User: A lysine sits midway along a strand of my target, a TRAM domain-containing protein from Methylogaea oryzae. The binder is a nanobody, numbered sequentially.

Target: MAQLTERPEMGTRIRVIAAGKYQGWTGYVAGPSYIPGEEAYVKVRVSKSAASGLQEIKVAWAAGLEKLEEAR

Starting nanobody: QVQLQESGGGLVQAGGSLRLSCAASGSTSNINIMGWYRQAPGKEREFVATIFSSGSIYYADSVKGRFTISRDNAKNTVYLQMNSLKPEDTAVYYCAVHRRDSDSPYILKEYWGQGTQVTVSS

This is the structural model for those sequences.
């Protein structure tokens, strides 16, 4: 488990750790919010499983995401 | 659930002014960000202005100095005062709000209005 200390770059693999519907879902950072001043959030594409489709949400990256290790 | 009611669009001549309003109702606690976006035919939706619950305000470069965003926190309403309008400002203007989810406080729920047409003639 790798805690994020800075806003993750596009393509970073992540798991949602925020409680609720999306907790445990995995995916990747799809971009910054692109709204000036919204640096605490990133857009991610995540899914519940490999068989389900990706959903796009905005998540507070410091507390709501953890970085997945680059190793397979 | 948040419902957004936009008003104030219309037809105006270049150099004129319009004031857009967007009232949020329903589950309006924890609205963090209110803002305006626009989409002209055949173009991608673009950012216009946002105002945060903290009071921070951001504008797209194309509207700085001509547009002013404000909000009334007691009414959960955001306004866009548009001055010195140009034909290039012609678009559907959308109100959007971001509310922190009560079950997942680190997730933003995004809500959009249906849009209001602004047409600026020369």
């Amino acid at each position: 488990m790798a805690q994020l200390t800075e806003r993750p770059e596009m393509g970073t693999r992540i798991r949602v750790i925020a409680a609720g519907k999306y907790q445990g879902w995995t995916g990747y950072v799809a971009g910054p919010s692109y709204i000036p001043g919204e640096e605490a959030y990133v857009k991610v594409r995540v899914s519940k499983s490999a068989a389900s489709g990706l959903q796009e949400i905005k998540v507070a990256w410091a507390a709501g995401l953890e970085k997945l290790e680059e190793a397979r | 659930q948040v419902q957004l009611q936009e008003s104030g669009g219309g037809l105006v001549q270049a150099g004129g002014s319009l004031r857009l309003s967007c009232a949020a109702s329903g589950s309006t606690s924890n609205i963090n960000i209110m803002g305006w976006y626009r989409q002209a035919p055949g173009k991608e939706r673009e950012f216009v202005a946002t105002i945060f619950s903290s009071g921070s305000i951001y504008y797209a470069d194309s509207v700085k100095g001509r547009f002013t965003i404000s909000r009334d926190n007691a009414k959960n309403t955001v306004y866009l005062q548009m001055n010195s309008l140009k034909p290039e400002d012609t678009a559907v203007y959308y109100c959007a709000v971001h509310r922190r989810d009560s079950d997942s406080p680190y997730i933003l729920k995004e809500y959009w209005g249906q849009g209001t047409q602004v047409t600026v003639s020369s």

How do they meet?

Reply: The structures and binding outcomes here are computed, not measured. That lysine, the target's Lys58, pairs with the binder's Glu110 as CDR3 runs along the strand. CDR2 faces the target's Pro36–Glu38 loop. Each candidate is compared with the template, the best design so far.

User: What does Ile107Ser in CDR3 do to predicted binding?

Reply: Decline. Isoleucine rests against the target's Ala18 and Val59, while the serine candidate has no reliable placement. A small polar side chain probably cannot cover this hydrophobic patch.

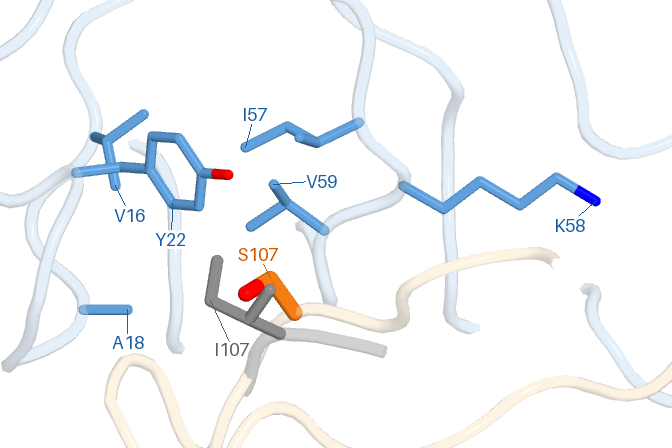
Ile107Ser near the target's Ala18 and Val59, with the old side chain gray, the new one orange and target residues blue. Dashes in these pictures mark polar contacts in a single prediction; only those that persist from model to model count as bonds in the text.

User: Is Phe52Tyr in CDR2 deleterious?

Reply: No, it is predicted to be advantageous, and becomes the template. Phenylalanine lies against the target's Gly37 and Glu38. Tyrosine still leans on Glu38 and adds hydrogen bonds to it and the Pro36 backbone. These plausibly outweigh the binder's His98 losing its contacts with the target's Glu38 and Lys58.

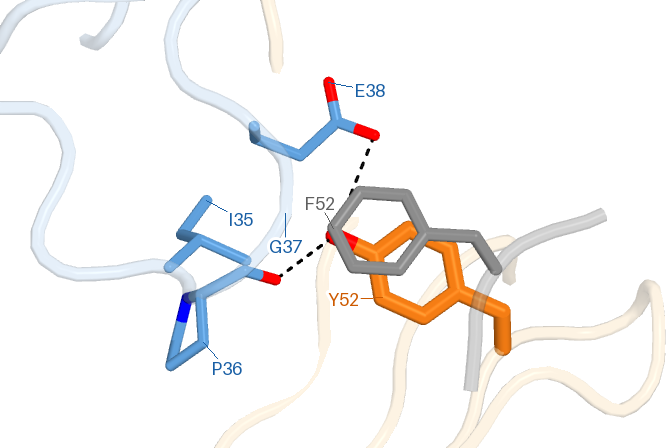
Phe52Tyr beside the target's Pro36, Gly37 and Glu38.

User: Predict the consequence of Leu108Ala in CDR3.

Reply: Probably weaker engagement. The backbone hydrogen bond to the target's Lys58 survives, but alanine seems too short to replace leucine against the target's Tyr41.

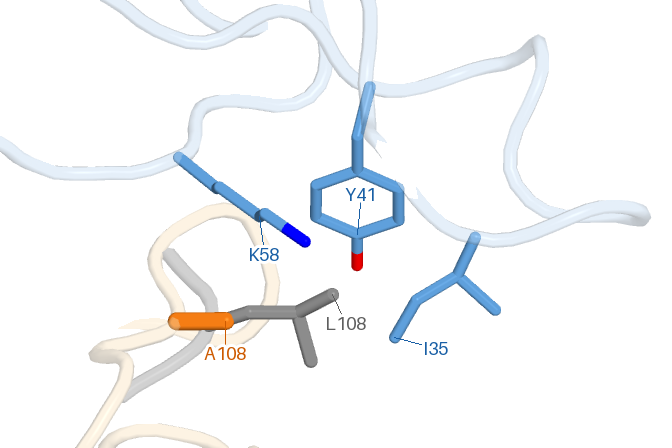
Leu108Ala near the target's Tyr41 and Lys58.

User: Your prediction for Tyr58Arg + Tyr106Gln?

Reply: Decline. In CDR2, arginine only grazes the target's Pro36 and Gly37, which tyrosine covers. In CDR3, glutamine keeps tyrosine's contacts with the target's Ala18, Ala60 and Ala63 and adds Gly64. Losing either ring could be responsible.

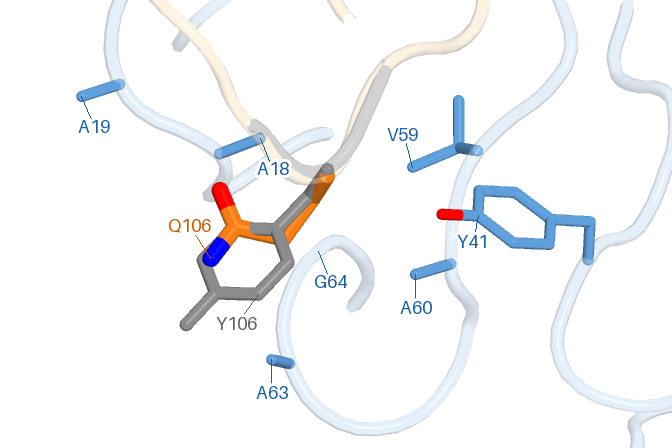
Tyr106Gln among the target's Ala18, Ala60, Ala63 and Gly64.

User: Does Arg99Lys in CDR3 harm binding?

Reply: No, it is predicted to be neutral. The charge is conserved, and neither side chain settles against the target. The template stays.

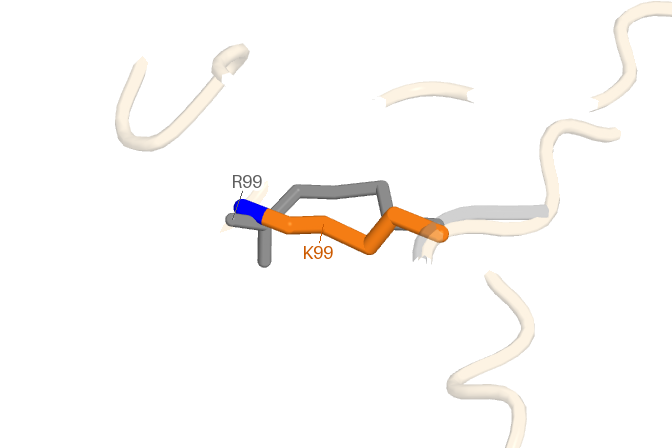
Arg99Lys, with no target residue close enough to draw.

User: What do you expect from Ile33Val + Tyr52His + Arg100Lys + Asp103Arg?

Reply: Probably weaker engagement. In CDR1, the shorter valine loosens contact with the target's Ile35 and Glu38. Histidine keeps the hydrogen bond to the target's Pro36 backbone but loses the one to Glu38. Both CDR3 positions remain marginal. Poorer coverage of the target loop may explain it, though no substitution is isolated.

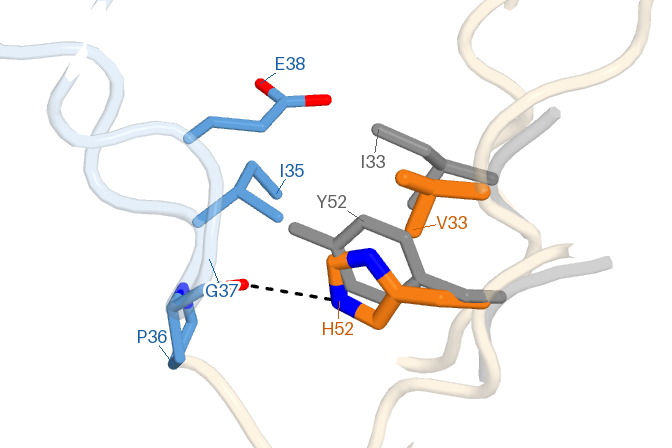
Tyr52His and Ile33Val by the target's Ile35, Pro36 and Glu38.

User: What effect is predicted for Ser29Phe in CDR1?

Reply: None. Neither residue makes lasting contact with the target, so the ring apparently has nothing to cover.

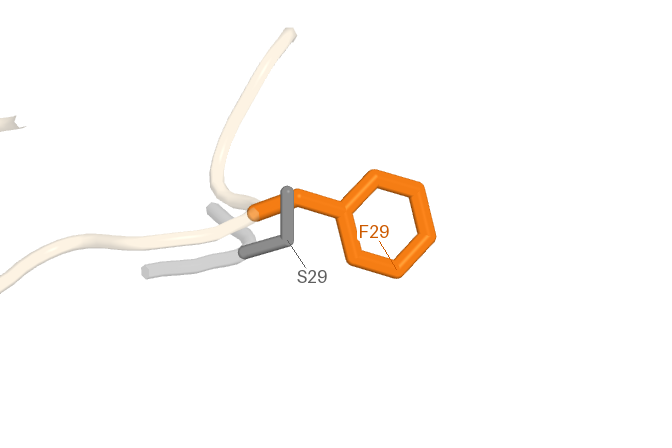
Ser29Phe, with no target residue within drawing range.

User: Is Ser102Pro + Lys109Ile in CDR3 deleterious?

Reply: No, the pair improves predicted binding and joins the template. Neither position holds the target before or after, so contacts offer no explanation. Proline may stiffen the loop, and isoleucine favors an extended backbone, but their contributions cannot be separated.

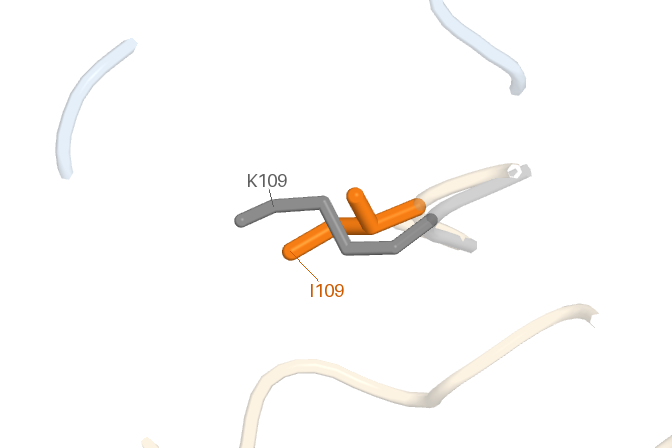
Lys109Ile, with no target residue near enough to show.

User: Predict engagement for Thr50Asp + Asp103Phe + Ser104Thr + Leu108Phe.

Reply: Probably far weaker, with no dependable arrangement of the complex. In the template, CDR2's Thr50 brushes the target's Pro36 and CDR3's Asp103 brushes Ala19. The binder's Ser104 hydrogen-bonds to that alanine's backbone, and its Leu108 meets the target's Tyr41. Crowding or a charge beside the proline could hurt, but the cause is unresolved.

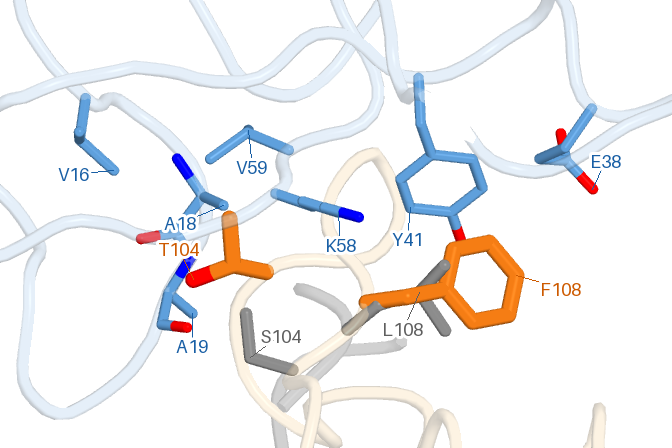
Ser104Thr and Leu108Phe, overlaid on the template's pose, near the target's Ala19, Tyr41 and Lys58.

User: A verdict on the predicted effect of Asn32Tyr in CDR1?

Reply: None. Unlike asparagine, tyrosine reaches the target's Glu38, lying against it and forming a hydrogen bond. An extra contact need not bring a net gain, and the template is unchanged.

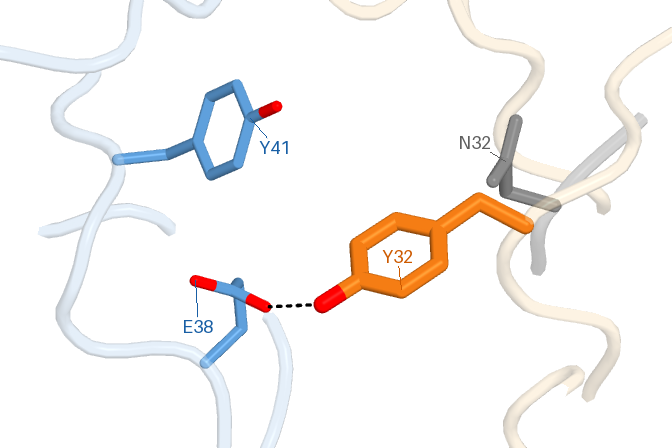
Asn32Tyr near the target's Glu38 and Tyr41.

User: Is His98Phe + Pro102Gly + Ile107Val + Glu110Ala, all in CDR3, deleterious?

Reply: Yes, severely, according to the prediction, which finds no credible binding position. The substitutions remove the side chains that hydrogen-bond and form a salt bridge with the target's Lys58, trim the one against its Ala18 and Val59, and make the loop more flexible. This candidate alone cannot apportion blame.

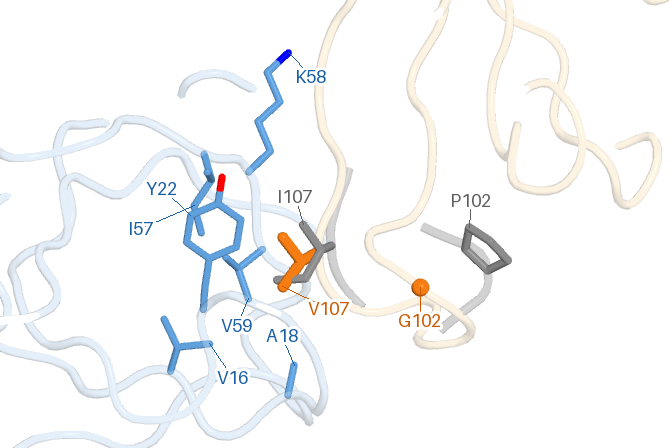
Ile107Val and Pro102Gly, shown with the target's Ala18, Tyr22 and Val59.

User: What should Ile33Arg + Ser104Gly do to engagement?

Reply: Probably weaken it greatly, and no trustworthy complex emerges. Arginine puts a charge where isoleucine meets the target's hydrophobic Ile35, while glycine removes the hydroxyl that bonds to the target's Ala19 backbone. Either could matter.

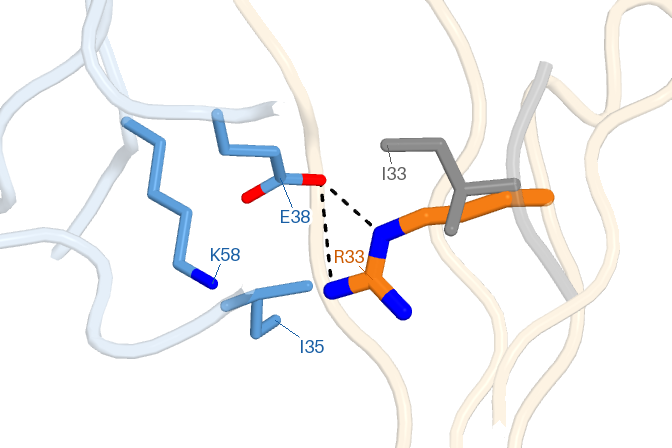
Ile33Arg near the target's Ile35, Glu38 and Lys58.

User: Briefly, what is predicted for Leu108Val?

Reply: A steep decline, without a reliable placement. Like alanine, valine may lack the reach for the target's Tyr41. It fares worse than alanine does on the earlier template, perhaps because branching near the backbone also disturbs pairing with the target's Lys58.

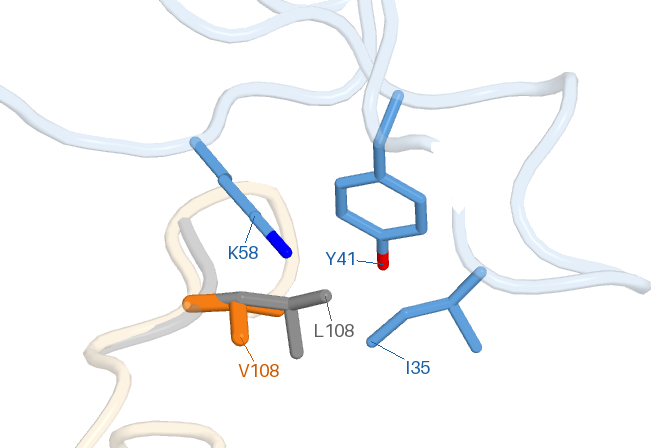
Leu108Val beside the target's Ile35, Tyr41 and Lys58.

User: Does Thr28Ile + His98Phe + Ile107Val + Glu110Ala hurt binding?

Reply: No, it is predicted to be neutral, so the template stands. Phenylalanine lies against the target's Ile35 and Lys58, valine shifts to its Tyr22 and Ile57, and the salt bridge disappears. Position 28 in CDR1 stays clear of the target. The same CDR3 substitutions fare very badly alongside Pro102Gly, which suggests that the proline matters, although compensation by Thr28Ile remains possible.

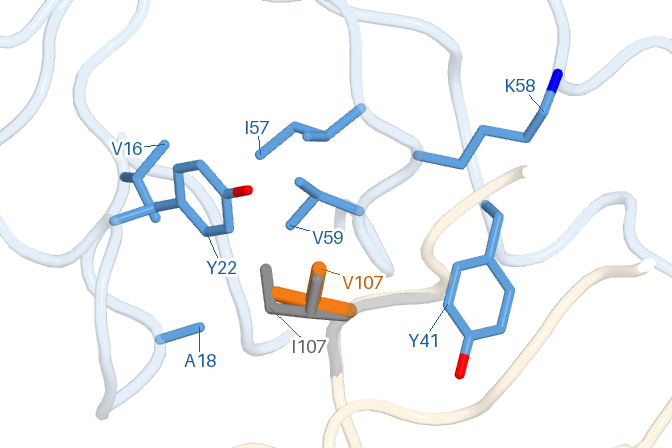
Ile107Val among the target's Ala18, Tyr22, Ile57 and Val59.

User: Predict the consequence of Tyr106Met.

Reply: Probably much weaker engagement. Methionine keeps the contacts with the target's Ala18, Ala60 and Ala63, including the Ala60 backbone hydrogen bond, and adds Gly64, so contacts do not explain the drop. A rigid ring may suit this patch of small residues better than flexible methionine or glutamine.

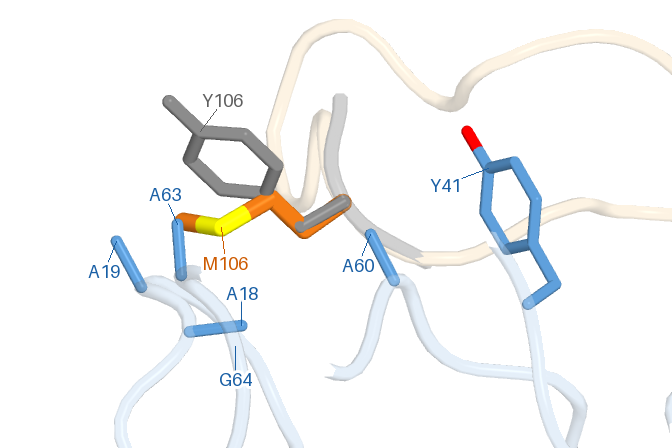
Tyr106Met by the target's Ala18, Ala60, Ala63 and Gly64.

User: What is predicted for Asn32Tyr + Ser56Arg + Arg99Lys + Asp101Pro?

Reply: Improvement. In CDR2, arginine forms a salt bridge with the target's Glu38, where serine has no lasting contact. The new tyrosine only skims that glutamate, and positions 99 and 101 stay off the target. The binder's Tyr52 regains its Glu38 hydrogen bond, though its Glu110 nears the target's like-charged Glu56. Asn32Tyr and Arg99Lys are each neutral alone, which points to the salt bridge or a stiffer CDR3 without isolating either. This becomes the template.

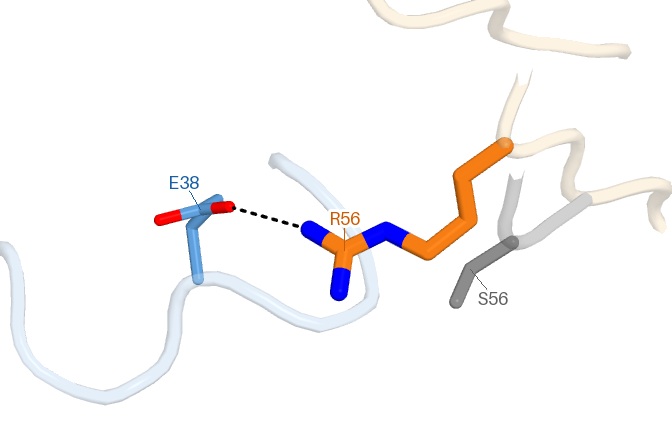
Ser56Arg beside the target's Glu38.

User: Which design is best overall?

Reply: That one, carrying Asn32Tyr + Phe52Tyr + Ser56Arg + Arg99Lys + Asp101Pro + Ser102Pro + Lys109Ile. Its predicted binding is far better than the starting nanobody's, with moderate confidence in the interface.

Final nanobody: QVQLQESGGGLVQAGGSLRLSCAASGSTSNIYIMGWYRQAPGKEREFVATIYSSGRIYYADSVKGRFTISRDNAKNTVYLQMNSLKPEDTAVYYCAVHKRPPDSPYILIEYWGQGTQVTVSS

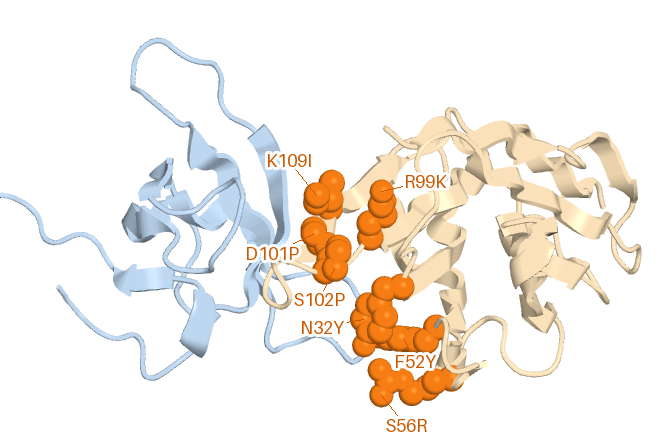
The whole final complex, with the target pale blue, the binder pale orange and side chains differing from the start as orange spheres.

User: What does this target want from a binder?

Reply: The predictions favor a CDR3 whose backbone pairs with the target's Lys58 and Ala60. It carries aromatic Tyr106 over the alanine patch, hydrophobic Ile107 against the target's Ala18 and Val59, and Leu108 reaching the target's Tyr41.

At the target's Ile35–Glu38 loop, they favor the binder's Tyr52 as a hydrogen-bond donor. Support from grouped substitutions extends to a positive Arg56, hydrophobic Ile33 and aromatic Tyr58, and in CDR3 to Ser104's hydroxyl and prolines at 101 and 102. The binder's Glu110 salt bridge appears dispensable in at least one combination.

They disfavor a flexible side chain at binder position 106, a small polar one at 107, a shorter one at 108 and, less certainly, glycine at 102 or 104.